The target is a bacterial DUF1330 domain-containing protein.

Target sequence: MEENHQNINKEGLAVLSTFDESTPVFMLNYLNYKEQVSSTGKTGKETYKEYMKAAFPFFQKIEAEIIFKGKPMTTIIGPSEEKLWDEVLIVKYANKNEFFKLMQFKEYPRELRASALSDSRLICCKL

Starting binder: SLGLTEAEQTQLMKDLIKEANKQAKKLRKEQYAIEKAEAGGNPVPPARKAEVEAKAEAVAQFFADLMAEDTSEFGPN

This is the structural model for those sequences.
């Protein structure tokens, strides 16, 4: 399957559903941008910017905030030949239910996000 | 301006993220107030709704610009 990095992991959602109702959830976005999105001719980075703008109204309906944005520069420990992500973005959700609310918006711009990325991960962490 | 050092670019990005989060939270309160008033049968003046919509567009654009930005935009361009 060519774009498995965009598939929702049902087992991962089941784990998230077991979190306490008050536990803050940290979603680690690891992003690689397409060089060009063939349907529009725009770069993946430009397209992700459009996604962020389109997604903003939905984020306004939940309790979430960006706590980190950064560019991976080098591997300090681990295989030096592994690729680095183009960007890491961490979004804090007040709890699991705030993230589930986001997933339930029918009009959330999922396809726009997917179109921008050549590879990605969304990894759930808690303190 | 002379351009920013690496440390200054880092601090600027941190400050912009904090400001973006602050503006989003403030906007959320205004949007919620409108939603609650109208759900309770209390019409909100159209001018106030238009003002909040304009703020929403501006904040959305600020987030878009912030999240797409990289350090190359602080170069000689």
């Amino acid at each position: 399957m060519e774009e498995n990095h965009q598939n929702i992991n049902k087992e991962g959602l089941a784990v998230l559903s077991t979190f306490d109702e008050s536990t803050p959830v940290f979603m680690l976005n690891y992003l690689n941008y397409k060089e060009q999105v063939s349907s529009t001719g725009k770069t993946g980075k430009e397209t992700y910017k459009e996604y962020m703008k389109a997604a903003f109204p939905f984020f306004q309906k939940i309790e979430a905030e960006i706590i980190f944005k950064g560019k991976p520069m080098t591997t300090i420990i681990g295989p030096s030949e592994e690729k680095l992500w183009d960007e890491v973005l961490i979004v804090k959700y007040a709890n699991k239910n705030e993230f589930f609310k986001l997933m339930q918006f029918k009009e959330y711009p999922r396809e726009l996000r997917a179109s921008a990325l050549s590879d990605s991960r969304l990894i759930c962490c808690k303190l | 301006s002379l351009g920013l050092t690496e440390a200054e670019q880092t601090q600027l990005m941190k400050d912009l993220i904090k400001e973006a989060n602050k503006q989003a939270k403030k906007l959320r309160k205004e949007q919620y107030a409108i939603e609650k008033a109208e759900a309770g049968g209390n019409p909100v003046p159209p001018a106030r709704k238009a003002e909040v919509e304009a703020k929403a567009e501006a904040v959305a654009q600020f987030f878009a610009d912030l999240m797409a930005e990289d350090t190359s935009e602080f170069g000689p361009n």

All structures and binding outcomes here are predicted by computation, not measured.

## Step 1: E69L

What does E69L, in a loop of the starting binder, do?

Result: Predicted affinity increases greatly, and this variant becomes the incumbent, the best design so far. Both residues hydrogen-bond to target K69 through their backbone, so the contacts do not explain the gain.

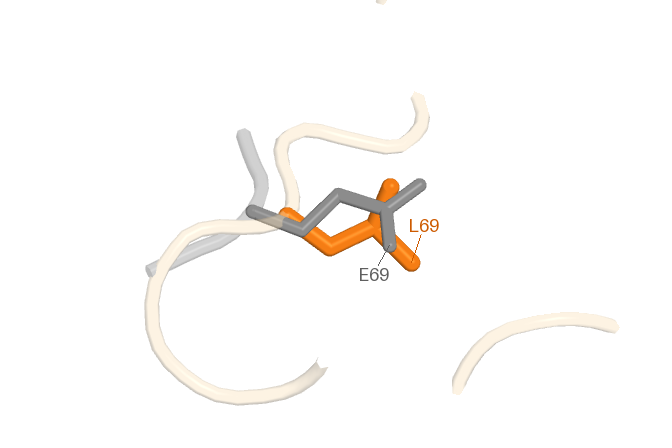
E69L, with no target residue near enough to draw; close-ups show old side chains in gray, new ones in orange and target residues in blue. Here and below, any dashes link polar atoms that lie close in one sampled model; a bond that most other predictions lack is treated as absent in the text.

## Step 2: Q61E

Does Q61E, in the binder's second helix, matter?

Result: Computed binding holds about level, and the incumbent stays. Glutamate still lies against target K53, trading a hydrogen bond for a salt bridge with no evident benefit.

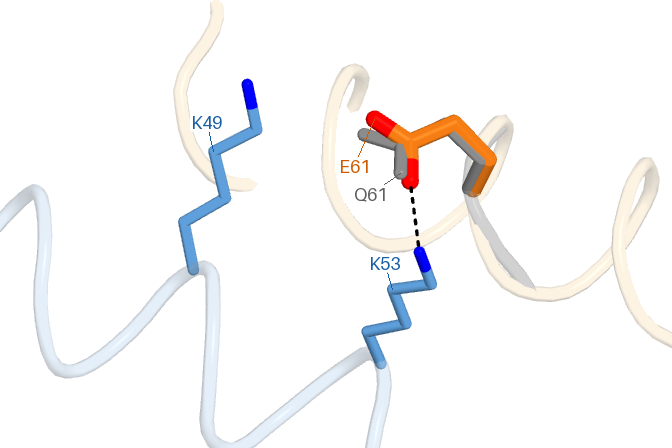
Q61E with target K49 and K53.

## Step 3: V59L

How does V59L fare in the second helix?

Result: The modelled interaction gets weaker, so valine remains. Either side chain touches target F56, but binder I17, A24 and L27 lose contacts with target I66, F56 and Q60, respectively. The larger leucine may displace the first helix.

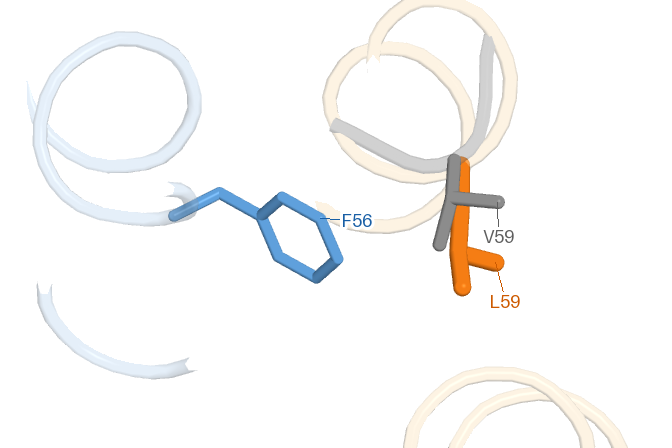
V59L with target F56.

## Step 4: L69Y

What if L69Y puts an aromatic ring in the binder's loop?

Result: The predicted effect is negative, and leucine stays. Tyrosine only grazes target K69 and loses the backbone hydrogen bond, which may outweigh new contacts made by binder R28 and M67.

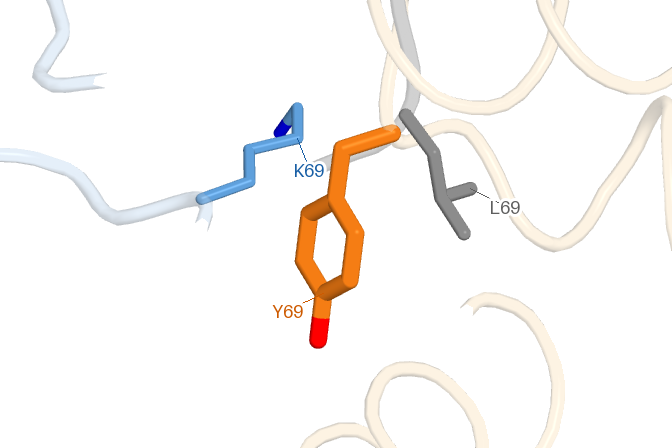
L69Y with target K69.

## Step 5: A20F

What follows from A20F in the binder's first helix?

Result: Computed binding goes up, and the swap joins the incumbent. Alanine has no consistent partner, whereas phenylalanine reaches target F56 and I66, probably burying hydrophobic surface. Among other gains, binder R28 hydrogen-bonds to the backbone of target A64.

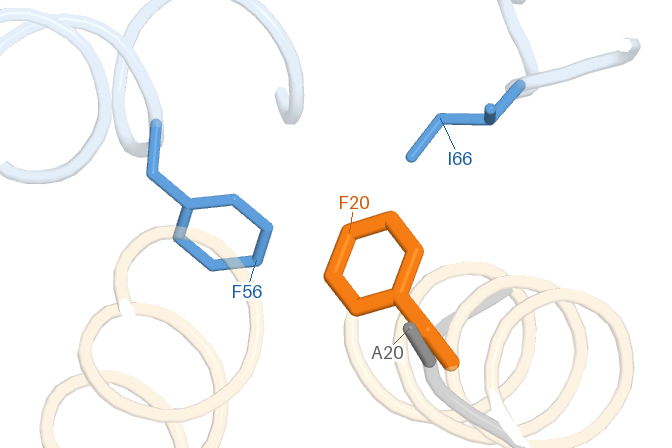
A20F with target F56 and I66.

## Step 6: A24M

How does A24M, one helical turn along, compare?

Result: The swap is computed to be unfavorable and is dropped. Methionine keeps alanine's contact with target F56 and adds F59, but gives up the backbone hydrogen bond to target Q60. Binder R28 also loses its bond to target A64, suggesting crowding.

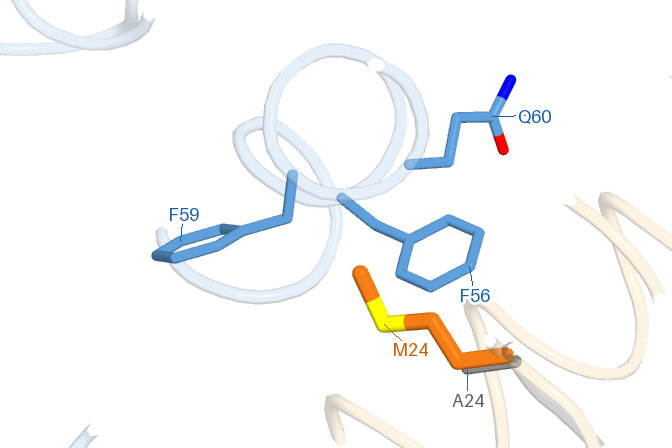
A24M with target F56, F59 and Q60.

## Step 7: A64D

What happens when A64D adds a charge to the second helix?

Result: Predicted affinity decreases sharply, so alanine stays. It nestles against target K49 and K53, which aspartate scarcely reaches despite their opposite charge. Binder L27, Q31 and E57 lose contacts too, suggesting this spot is too tight for a carboxylate.

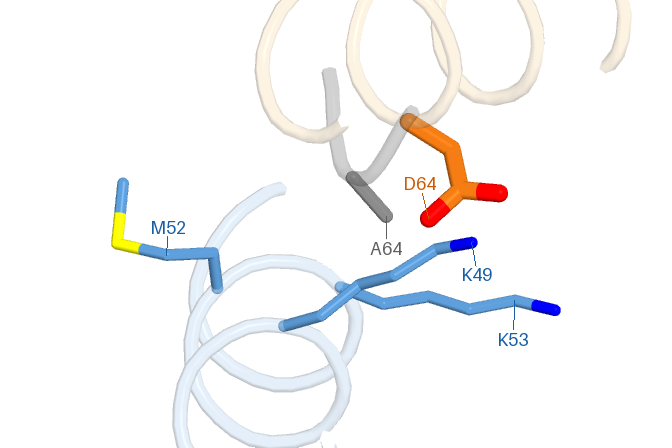
A64D with target K49, M52 and K53.

## Step 8: Y32R

What does Y32R do in the first helix?

Result: The modelled interaction gets stronger, and the swap is carried forward. Tyrosine makes no lasting contact, while arginine hydrogen-bonds to the backbone of target Q60 and K61 and forms a salt bridge with target E63. Its long, positive side chain seems well matched to these oxygens.

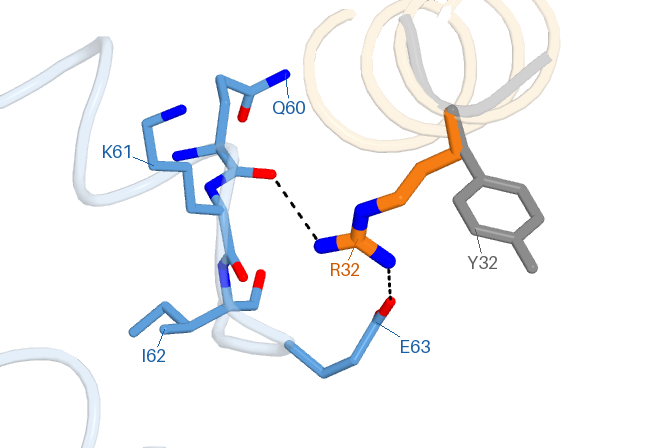
Y32R with target Q60, K61, I62 and E63.

## Step 9: A68D

Does A68D, at the end of the second helix, make a difference?

Result: Predicted affinity is essentially unchanged, and the incumbent stands. Aspartate keeps alanine's contact with target K49 and adds a salt bridge, whose value may be offset by the cost of shedding water.

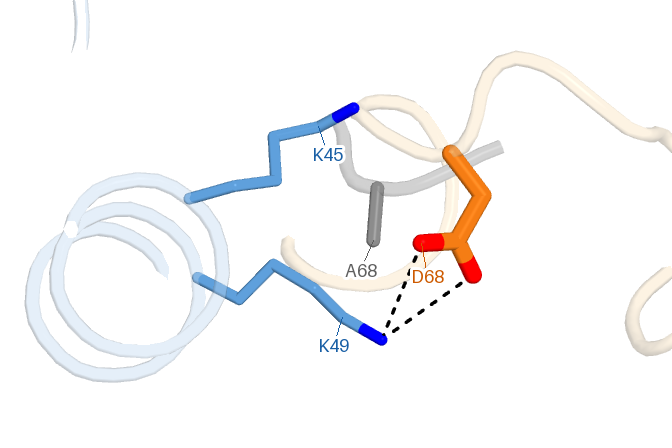
A68D with target K45 and K49.

## Step 10: L27Q

How does the first helix respond to L27Q?

Result: Computed binding goes down, so leucine is retained. Glutamine exchanges packing against target F56 for a hydrogen bond to target Q60, while binder R28 and Q31 each lose one to that residue. The nonpolar contact appears more useful than a competing polar group.

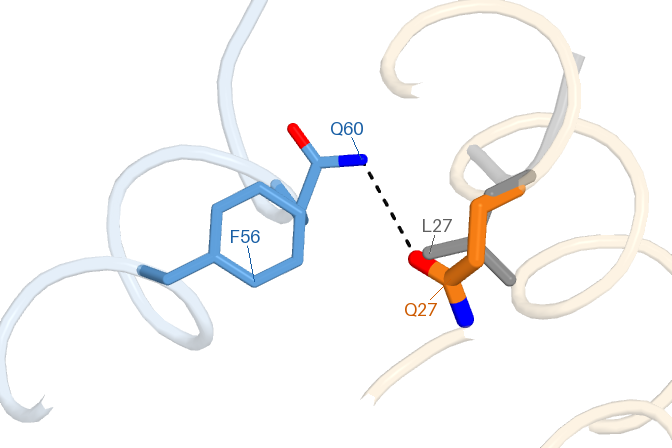
L27Q with target F56 and Q60.

## Step 11: M13E

What comes of M13E, earlier in the same helix?

Result: The predicted effect is negative, and the swap is set aside. Methionine only brushes target K69, whereas glutamate forms a salt bridge with it, so the contacts leave the decline unexplained.

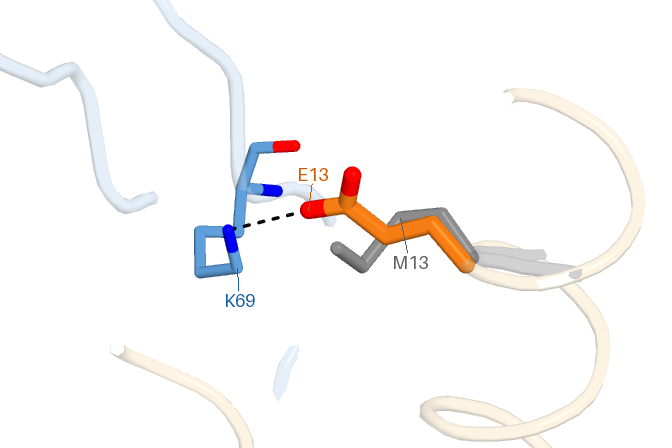
M13E with target K69.

## Step 12: R32E

What if R32E reverses a charge in the first helix?

Result: Predicted affinity decreases, and arginine stays. The bonds to target Q60, K61 and E63 vanish, and binder R28 loses its hydrogen bonds to Q60. Glutamate cannot donate hydrogen bonds to backbone oxygens and is probably repelled by target E63.

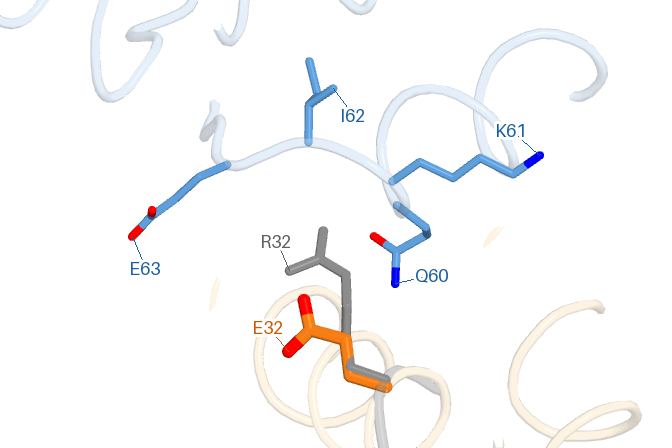
R32E with target Q60, K61, I62 and E63.

## Step 13: A60D

How does A60D fare in the second helix?

Result: The modelled interaction gets weaker, leaving the incumbent in place. Alanine touches target F56; aspartate touches K53 as well, while binder Q61 stops packing against that lysine. Burying a charge beside the aromatic ring may be costly.

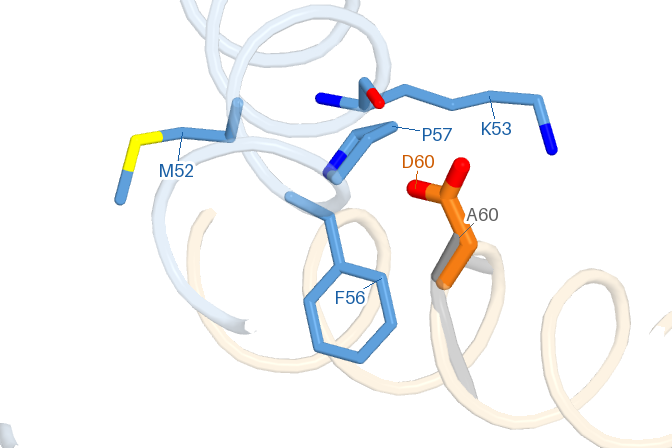
A60D with target M52, K53, F56 and P57.

## Step 14: A24H

What does A24H bring to the first helix?

Result: Computed binding goes down, and alanine remains. Histidine contacts target F59 and hydrogen-bonds to target Q60 and the A64 backbone, but binder R28 loses bonds to target Q60, E63 and A64. As with methionine, bulk here seems to disturb that arginine.

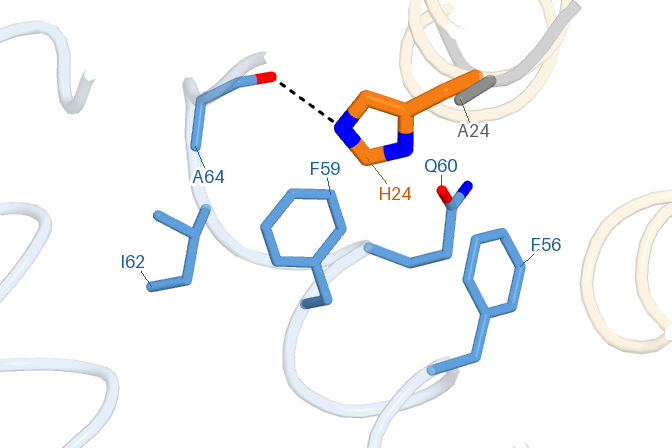
A24H with target F56, F59, Q60, I62 and A64.

## Step 15: Q61S

Does shortening a second-helix side chain with Q61S matter?

Result: The predicted effect is about neutral, so glutamine stays. Serine keeps a hydrogen bond to target K53 without packing against it, suggesting that this packing contributes little.

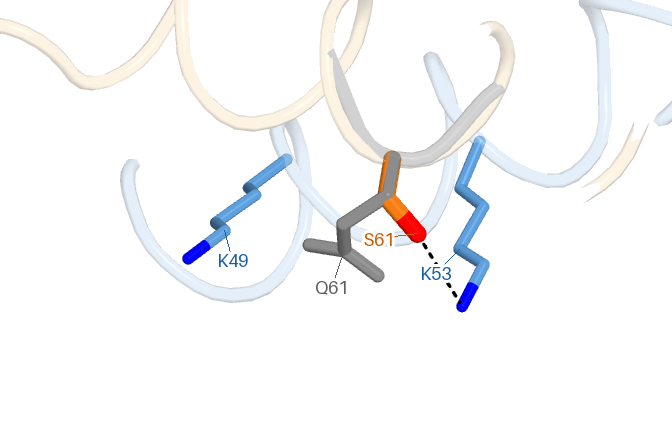
Q61S with target K49 and K53.

## Step 16: N21L

What happens with N21L in the first helix?

Result: The swap is computed to be strongly unfavorable and is discarded. Asparagine rests against target E65 and hydrogen-bonds to the backbone of target I66; leucine does neither. Binder I17 and F20 also lose I66, so the amide probably anchors the helix to this strand.

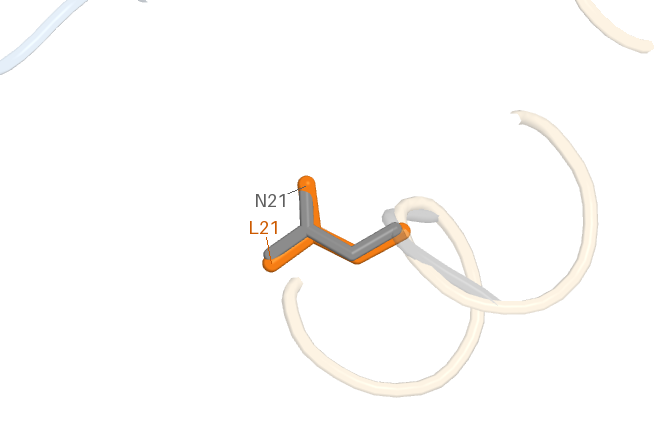
N21L, with the old binder overlaid on the new pose and no target residue near enough to draw.

## Step 17: F20S

How does F20S, at the neighboring position, compare?

Result: Predicted affinity decreases, and phenylalanine is kept. Serine loses the ring's contacts with target F56, F59 and I66. Like alanine, it seems too small to cover this hydrophobic patch.

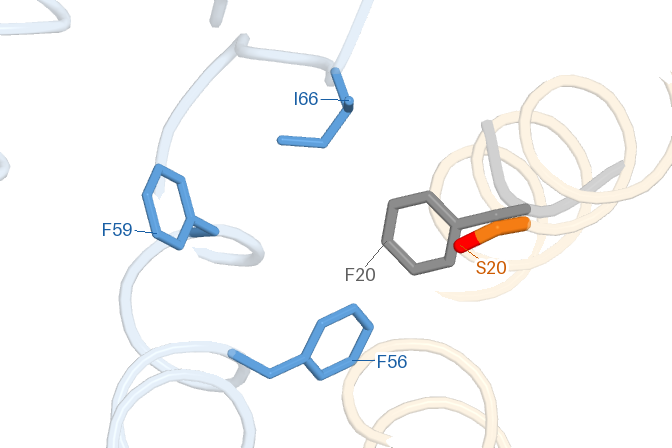
F20S with target F56, F59 and I66.

## Step 18: D65E

What does D65E do in the second helix?

Result: The modelled interaction is about as strong as before, and the incumbent stays. Both acids form a salt bridge with target K49, and glutamate's added packing brings no apparent advantage.

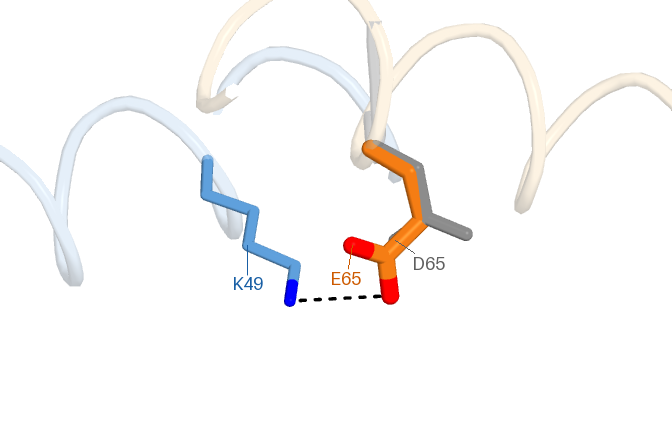
D65E with target K49.

## What the target wants

The best design overall carries E69L, A20F and Y32R. Its predicted binding is far stronger than the starting binder's, and its interface is modelled with confidence.

Final binder: SLGLTEAEQTQLMKDLIKEFNKQAKKLRKEQRAIEKAEAGGNPVPPARKAEVEAKAEAVAQFFADLMALDTSEFGPN

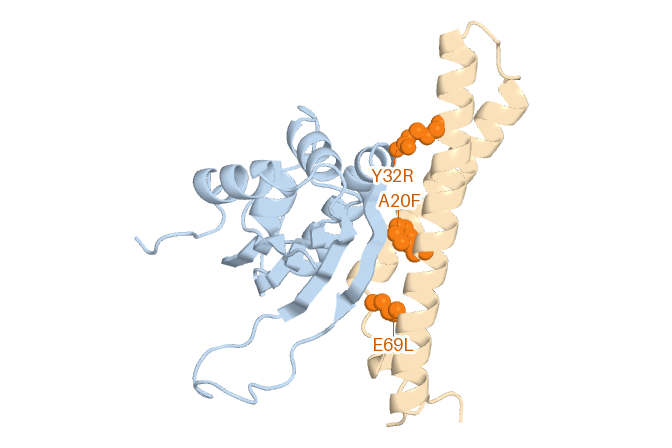
The final complex, with the target pale blue, the binder pale orange and side chains that differ from the start as orange spheres.

The predictions favor nonpolar cover for target F56, F59 and I66, supplied by binder F20 together with I17, L27, V59 and F63. They also favor polar groups that reach the target's backbone: asparagine at binder position 21, and arginines at 28 and 32, which additionally pair with target E63. Leucine is the best residue tried at binder position 69, for reasons the contacts do not reveal.

Binder positions 61, 65 and 68 tolerate the polar swaps tried, but new salt bridges to target lysines bring no predicted gain. The models favor keeping alanine at binder positions 24, 60 and 64, and avoiding extra bulk at 24 or 59, polar replacements at 20 or 27, and acids at 13, 32 or 60. The largest predicted penalties come from placing aspartate at 64 and replacing the asparagine at 21 with leucine.